Substitutions in a nanobody designed against Rothia acyl carrier protein

The target is acyl carrier protein from Rothia, a small protein that carries growing acyl chains during fatty acid synthesis.

Target sequence: MTETPVNTASLEEFVTQQVIDMGVPASTVKLDAKIDSMGLDSLDVVELTQAVKKQLMIPVKPKDFENAATLQDAVDVIREKAQEK

Starting nanobody sequence: EVQLVESGGGVVQPGGSLRLSCAASGFTVSGNILYWYRQAAGIERELIASIIDDSTTRYVDSVKGRFTISRDNSENTMYLQMNSLRAEDTGLYYCAKLQFLDADEPSYGNRHYRVWGQGTLVTVSS

The site spans helices and loops. It combines the target's nonpolar Phe14, Leu56, Met57, Ile58 and Ala82 with its polar Gln17, Gln55 and Gln83 and its charged Asp21 and Arg79. Numbering runs sequentially along each chain and follows no antibody scheme. All structures and binding outcomes here come from computation, and none is measured. Each step alters the incumbent, the best design so far, and is compared with it.

1. What happens when CDR2 takes S50D and D54S? Result: the pair is predicted to weaken binding greatly, so the starting design stays. Binder Ser50 hydrogen-bonds to the backbone of target Leu56, while binder Asp54 has no lasting contact. The variant cannot be placed reliably. One inference is that a charged carboxylate is a poor replacement for a small hydroxyl held against backbone.

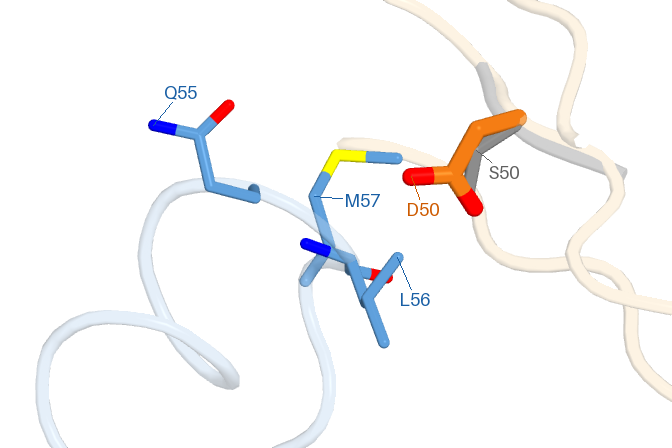
S50D is laid onto the earlier pose, with the old side chain gray, the new one orange and target Gln55, Leu56 and Met57 blue. Dashes in these pictures mark polar contacts in a single prediction; a bond that most other predictions lack is treated as absent in the text.

2. How do D54Q and R58M, also in CDR2, fare? Result: binding is predicted to be essentially unchanged, and neither is kept. Binder Met58 packs against target Met57 and Ile58 as arginine does, but gives up the hydrogen bonds to the backbone of target Met57, Ala82 and Glu84. Binder position 54 stays free, and binder Ile33 gains target Ala9. Nonpolar packing may therefore supply much of the arginine's contribution.

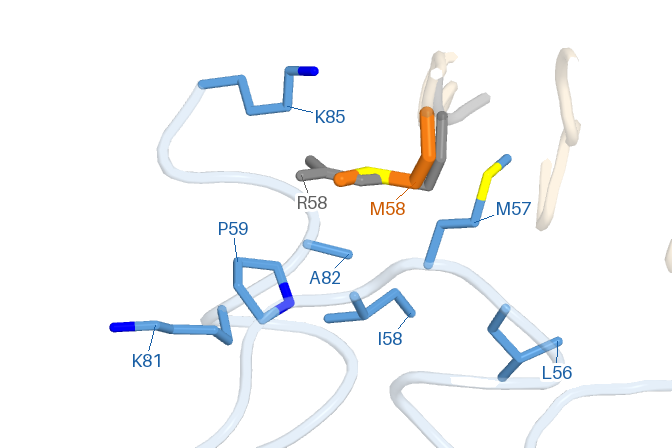
R58M is shown with target Met57, Ile58, Pro59 and Ala82.

3. What about T56S in CDR2 with Q99S in CDR3? Result: this variant is predicted to strengthen binding greatly and becomes the incumbent. Binder Ser56 still rests on target Ala82 but lacks threonine's hydrogen bond to target Gln83, which binder Ser55 now lies against. Binder Arg58 loses its bond to the target Ala82 backbone, and binder position 99 has no stable contact either way. These contacts do not explain the gain, and neither substitution can take sole credit.

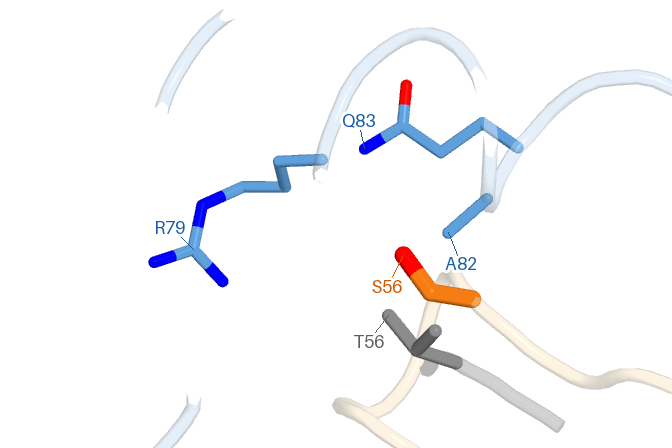
T56S is shown with target Arg79, Ala82 and Gln83.

4. What follows from L98W and F100Q in CDR3? Result: they are predicted to weaken binding sharply and are dropped. Binder Trp98 keeps leucine's contacts with target Ala9 and Phe14 and extends to Glu13 and Gln17. Binder Phe100 covers that same patch, whereas glutamine only grazes it. Binder Ile33 gains target Phe14, but the links from binder Asp53, Ser55 and Arg114 to target Arg79, Gln83 and Gln55, respectively, disappear. An aromatic ring at 98 apparently cannot stand in for one at 100.

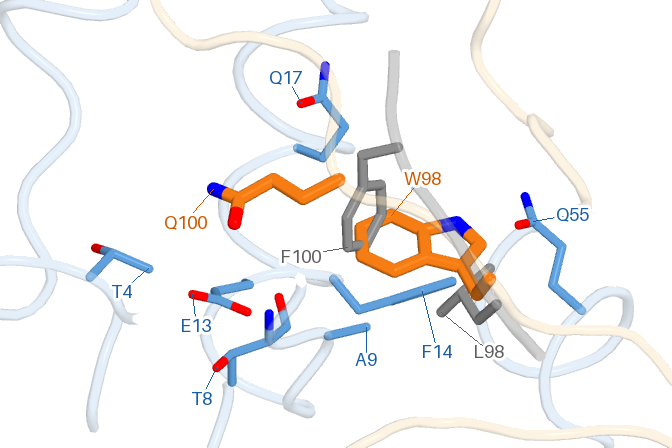
L98W and F100Q appear with target Ala9, Glu13, Phe14 and Gln17.

5. What does P106Y do in CDR3? Result: it is predicted to strengthen binding and joins the incumbent. Neither proline nor tyrosine holds a contact with the target, but binder Arg111 gains a salt bridge to target Asp21. Since proline restricts the backbone, replacing it may let the loop present that arginine more favorably.

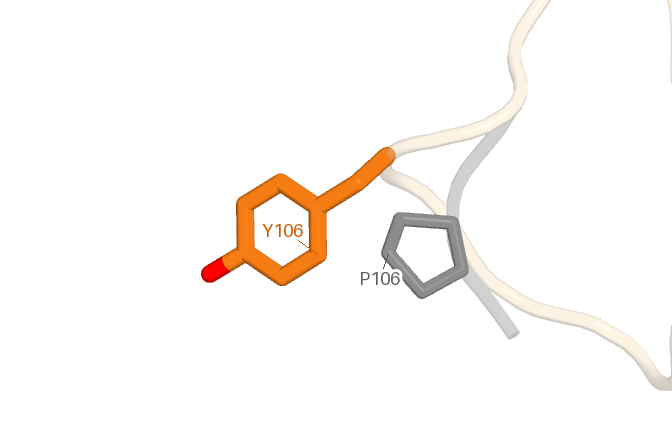
P106Y is shown with no target residue near enough to draw.

6. How does CDR2 respond to S55Q and R58F? Result: binding is predicted to weaken greatly, and the incumbent stands. Binder position 55 loses its contact with target Gln83. Binder Phe58 keeps arginine's packing and adds target Pro59, but cannot hydrogen-bond to the backbone of target Met57 and Glu84. Binder Ile52 also trades target Leu11 for Leu56. Methionine gives up those bonds without evident cost in step 2, so the rigid ring or S55Q is the likelier cause.

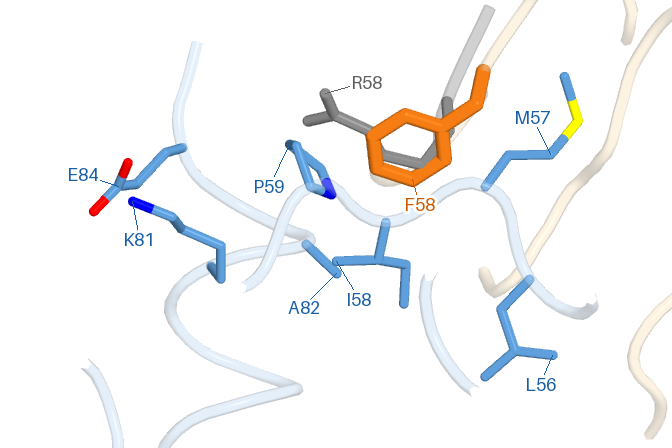
R58F is shown with target Met57, Ile58, Pro59, Ala82 and Glu84.

7. What comes of S50F in CDR2 with S99T in CDR3? Result: the combination is predicted to weaken binding severely and is set aside. No dependable pose emerges. Binder Ser99 has no regular partner, whereas phenylalanine at binder position 50 removes the hydroxyl that bonds to the target Leu56 backbone. Its ring may also be too large for so close an approach.

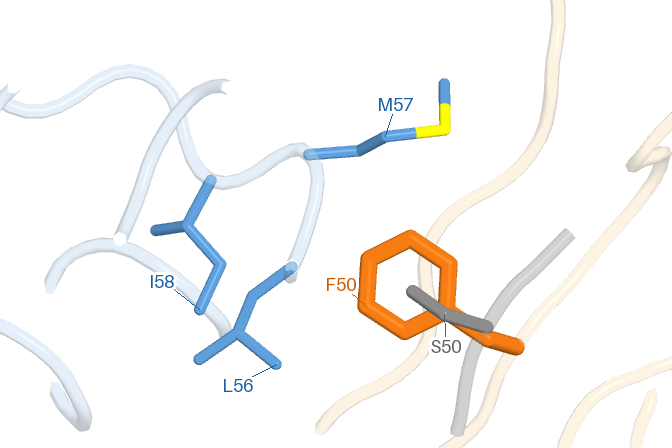
S50F appears with target Leu56, Met57 and Ile58.

8. And if N32K in CDR1 accompanies S50D in CDR2? Result: these substitutions are predicted to weaken binding greatly, and neither stays. In the incumbent, binder Asn32 lies against target Thr8 and hydrogen-bonds to the Ala9 backbone, so both changes affect residues that hold target backbone. The variant's placement is uncertain. The recurring losses suggest that binder position 50 needs a small, neutral side chain, although it never changes alone.

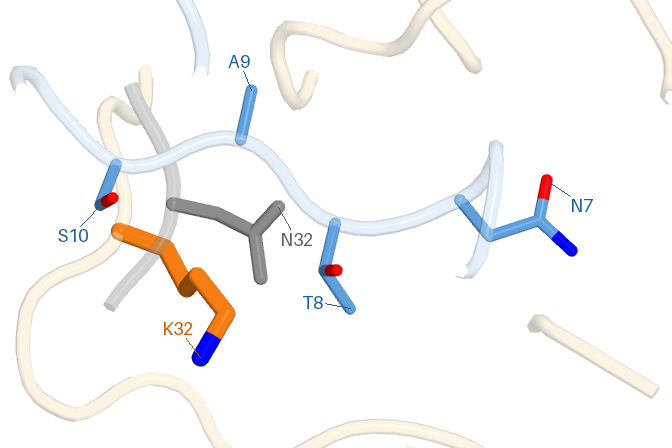
N32K is shown with target Asn7, Thr8, Ala9 and Ser10.

9. What is the effect of K97P and F100H in CDR3? Result: binding is predicted to weaken sharply, leaving the incumbent in place. Binder Lys97 hydrogen-bonds to the backbone of target Asn7, and binder Phe100 covers target Ala9, Glu13, Phe14 and Gln17. Proline removes the amine and may distort the loop's base, while histidine offers a smaller, more polar ring. Either could matter, and no trustworthy pose is available to separate them.

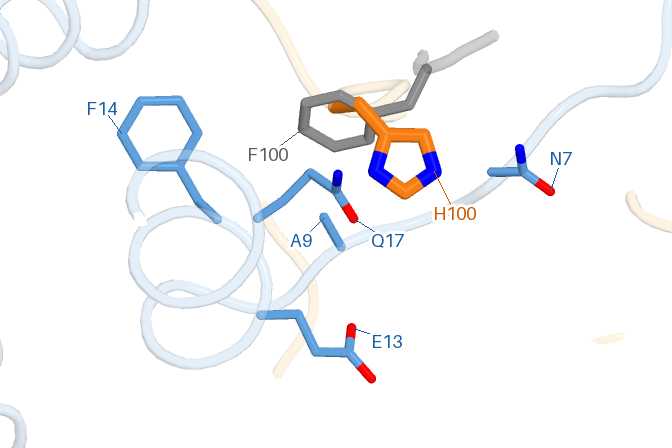
F100H appears with target Ala9, Glu13, Phe14 and Gln17.

10. How does G109N fare in CDR3? Result: it is predicted to weaken binding and is not retained. Glycine and asparagine both merely brush target Asp21, but the salt bridge from binder Arg111 to that aspartate is lost. Glycine allows backbone angles that other residues adopt less readily, so it may support the turn that positions the arginine.

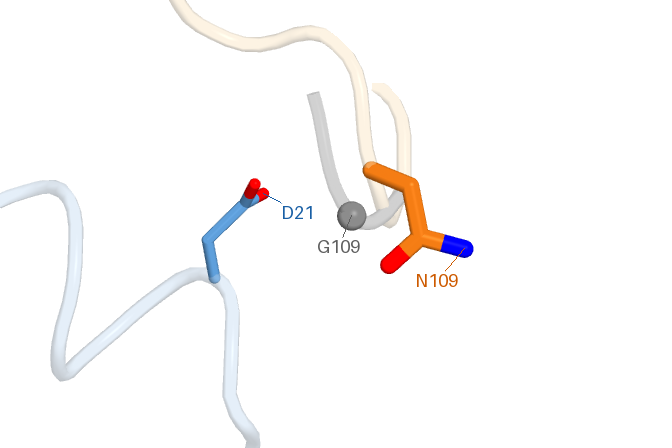
G109N is shown with target Asp21.

11. What do S56R and R58H bring to CDR2? Result: together they are predicted to weaken binding greatly, and both are discarded. Binder Ser56 and Arg58 both touch target Ala82 in the incumbent, with the arginine also spanning target Met57 and Ile58. The variant has no reliable pose. Arginine may crowd the serine's place, and histidine may lack the reach and flexibility of arginine or methionine at 58.

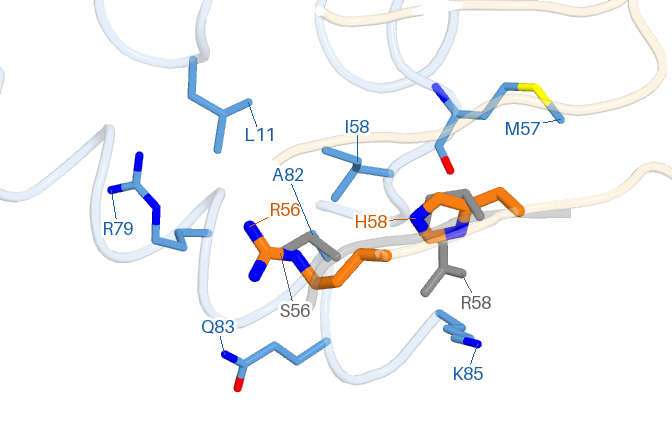
S56R and R58H appear with target Met57, Ile58, Arg79, Ala82 and Gln83.

12. What happens with T57K in CDR2 and G109Y in CDR3? Result: the pair is predicted to weaken binding, so the incumbent remains. Binder position 57 only skims target Ala82, as threonine or lysine. Binder position 109 exchanges a faint contact with target Asp21 for one with Gln18. Such marginal contacts explain little, though a cost for losing glycine would agree with step 10.

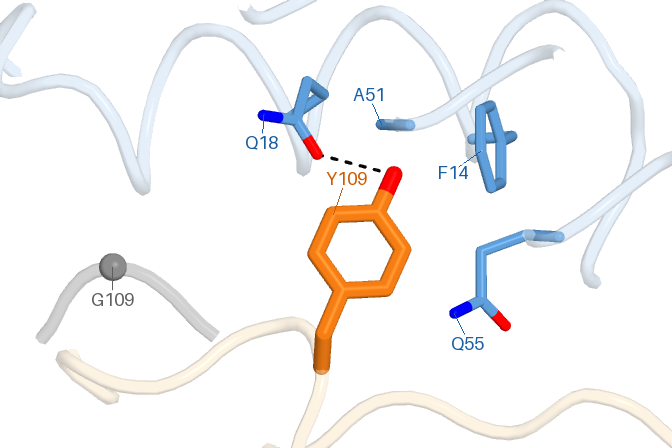
G109Y is shown with target Phe14, Gln18, Ala51 and Gln55, the old binder laid onto the new pose.

13. What if G109Y is paired with I33W in CDR1? Result: binding is predicted to weaken severely, and the variant is dropped. Binder Ile33 fits against target Ser10 and Leu56 and shares a main-chain hydrogen bond with target Ala9. The variant cannot be positioned with confidence. The loss exceeds that in step 12, which also contains G109Y, suggesting that tryptophan is too bulky here.

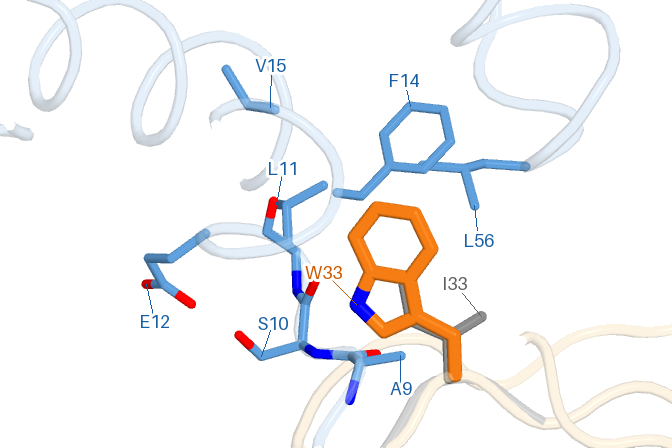
I33W is laid onto the earlier pose beside target Ala9, Ser10, Leu11, Phe14 and Leu56.

14. How do S56Y in CDR2 and K97N in CDR3 compare with the incumbent? Result: they are predicted to weaken binding greatly and are not kept. Binder Tyr56 adds packing and a hydrogen bond with target Gln83, but binder Arg58 stops packing against target Ile58 and Ala82. Binder Asn97 loses lysine's bond to the target Asn7 backbone, while binder Phe27, Asn32 and Leu98 gain contacts around target Thr8 and Ala9. The added contacts apparently fail to make up for the lost ones.

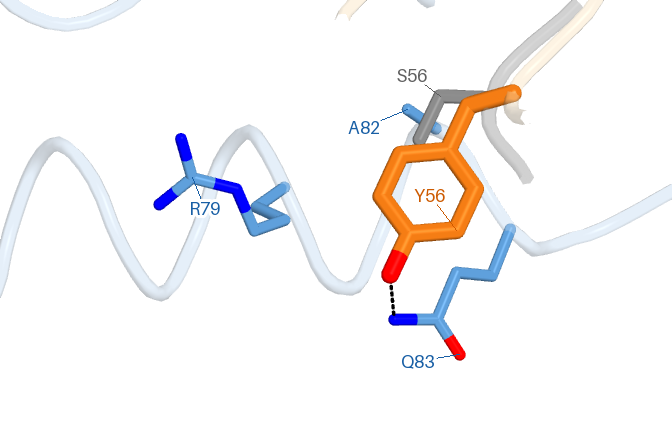
S56Y appears with target Arg79, Ala82 and Gln83.

15. What follows from T57L in CDR2 with H112K in CDR3? Result: the pair is predicted to strengthen binding, and both enter the incumbent. Binder Leu57, like threonine, hardly reaches target Ala82. Binder Lys112 keeps histidine's contact with target Gln55, packs against Phe14 and Gln18, hydrogen-bonds to Gln18 and forms a salt bridge with Asp21. Binder Tyr35, Arg58 and Arg111 also gain contacts, while binder Arg114 loses its bond to target Gln55. A hydrocarbon stem with a positive tip plausibly suits this mixed patch, although H112K is not tested alone.

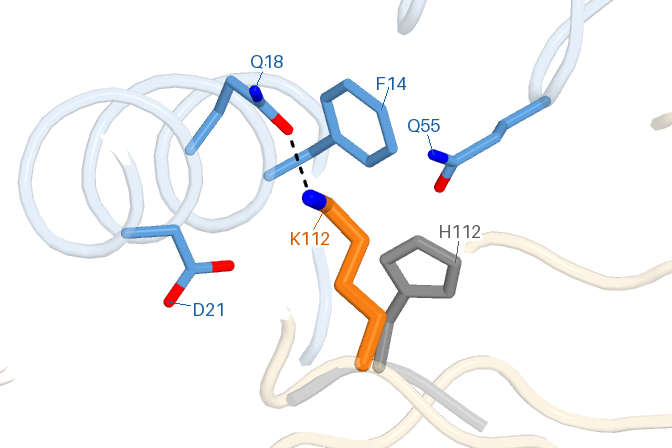
H112K is shown with target Phe14, Gln18, Asp21 and Gln55.

16. What do the neighboring substitutions S56Q and L57Y do in CDR2? Result: binding is predicted to weaken sharply, and the incumbent holds. Binder Gln56 reaches target Gln83 as well as Ala82, but binder Ser55 loses its contact with Gln83, and binder Tyr57 finds no stable partner. Binder Tyr35 also loses its bond to the target Gln55 backbone and its packing against target Leu56, which binder Ile52 now touches. The larger side chains may shift how the nanobody sits.

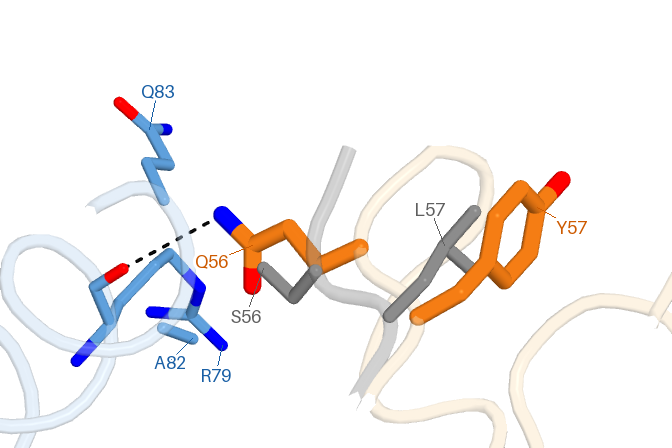
S56Q and L57Y appear with target Arg79, Ala82 and Gln83.

17. What about S56Q with G109N in CDR3? Result: this pairing is predicted to weaken binding greatly and is set aside. It replaces the binder's serine against target Ala82 and its glycine near target Asp21, and yields no dependable pose. G109N alone costs less on an earlier incumbent, so glutamine at 56 probably adds a penalty of its own.

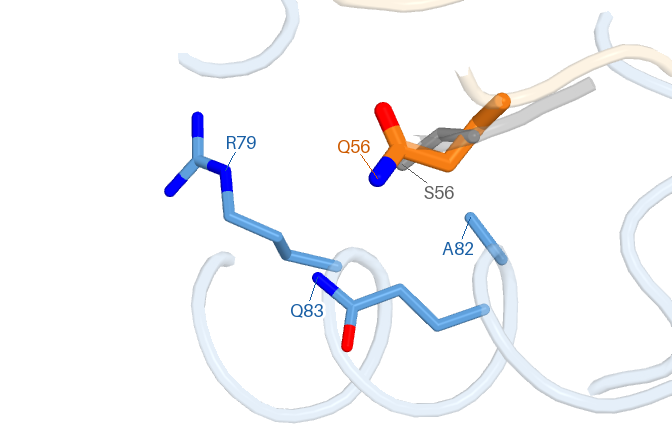
S56Q is shown with target Arg79, Ala82 and Gln83.

18. How does CDR3 respond to E105F and R111S? Result: the substitutions are predicted to weaken binding severely, and neither is kept. Binder Glu105 hydrogen-bonds to the side chain and backbone of target Ser27, while binder Arg111 bonds to target Gln17 and pairs with Asp21. Neither replacement maintains any contact, and binder Lys112 loses target Phe14 and Gln18. New contacts from binder Lys97 and Ser99 to target Asn7, and from binder Tyr113 to target Asp21, seem unable to replace this polar network.

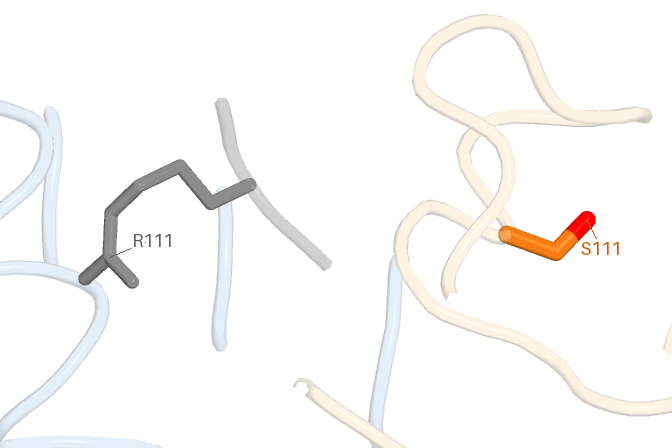
R111S is shown with the old binder laid onto the new pose and no target residue near enough to draw.

The best design is the incumbent from step 15. Its substitutions, T56S, T57L, Q99S, P106Y and H112K, are together predicted to strengthen binding greatly over the start, and its interface is modelled with confidence.

Final nanobody sequence: EVQLVESGGGVVQPGGSLRLSCAASGFTVSGNILYWYRQAAGIERELIASIIDDSSLRYVDSVKGRFTISRDNSENTMYLQMNSLRAEDTGLYYCAKLSFLDADEYSYGNRKYRVWGQGTLVTVSS

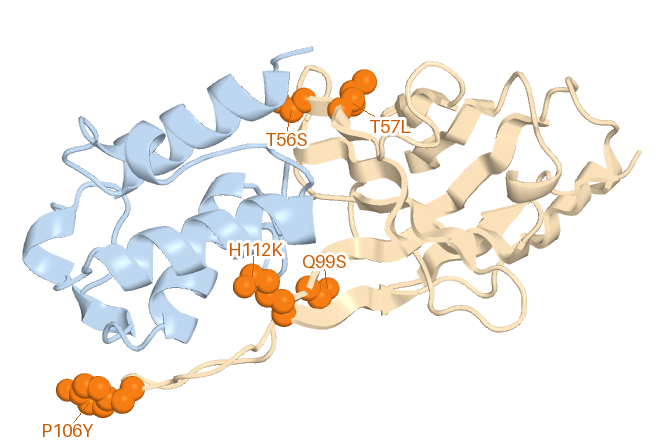
The whole final complex shows the target in pale blue and the binder in pale orange, with side chains that differ from the start as orange spheres.

What, then, does this target want from a binder? In CDR3, the predictions favor nonpolar Leu98 and Phe100 over target Ala9 and Phe14, and long, positive Arg111 and Lys112 around target Asp21. Binder Lys97 and Glu105 add hydrogen bonds to target Asn7 and Ser27. Loop shape appears to matter too, since binder Tyr106 and Gly109 are each preferred despite little or no direct contact.

In CDR1 and CDR2, the predictions favor a close fit to the target's backbone through binder Asn32, Ile33, Tyr35 and Ser50, with binder Asp53 opposite target Arg79. A small serine suits binder position 56 beside target Ala82. Binder position 58 appears to need a long, flexible side chain, arginine or perhaps methionine, across target Met57 and Ile58.

The predictions disfavor bulk at binder positions 33 and 56, bulk or charge at 50, rings at 58, polar replacements at 100, and the loss of Lys97, Gly109 or Arg111. Most of these preferences are inferred from paired substitutions, and only those at 106 and 109 rest on a change made alone.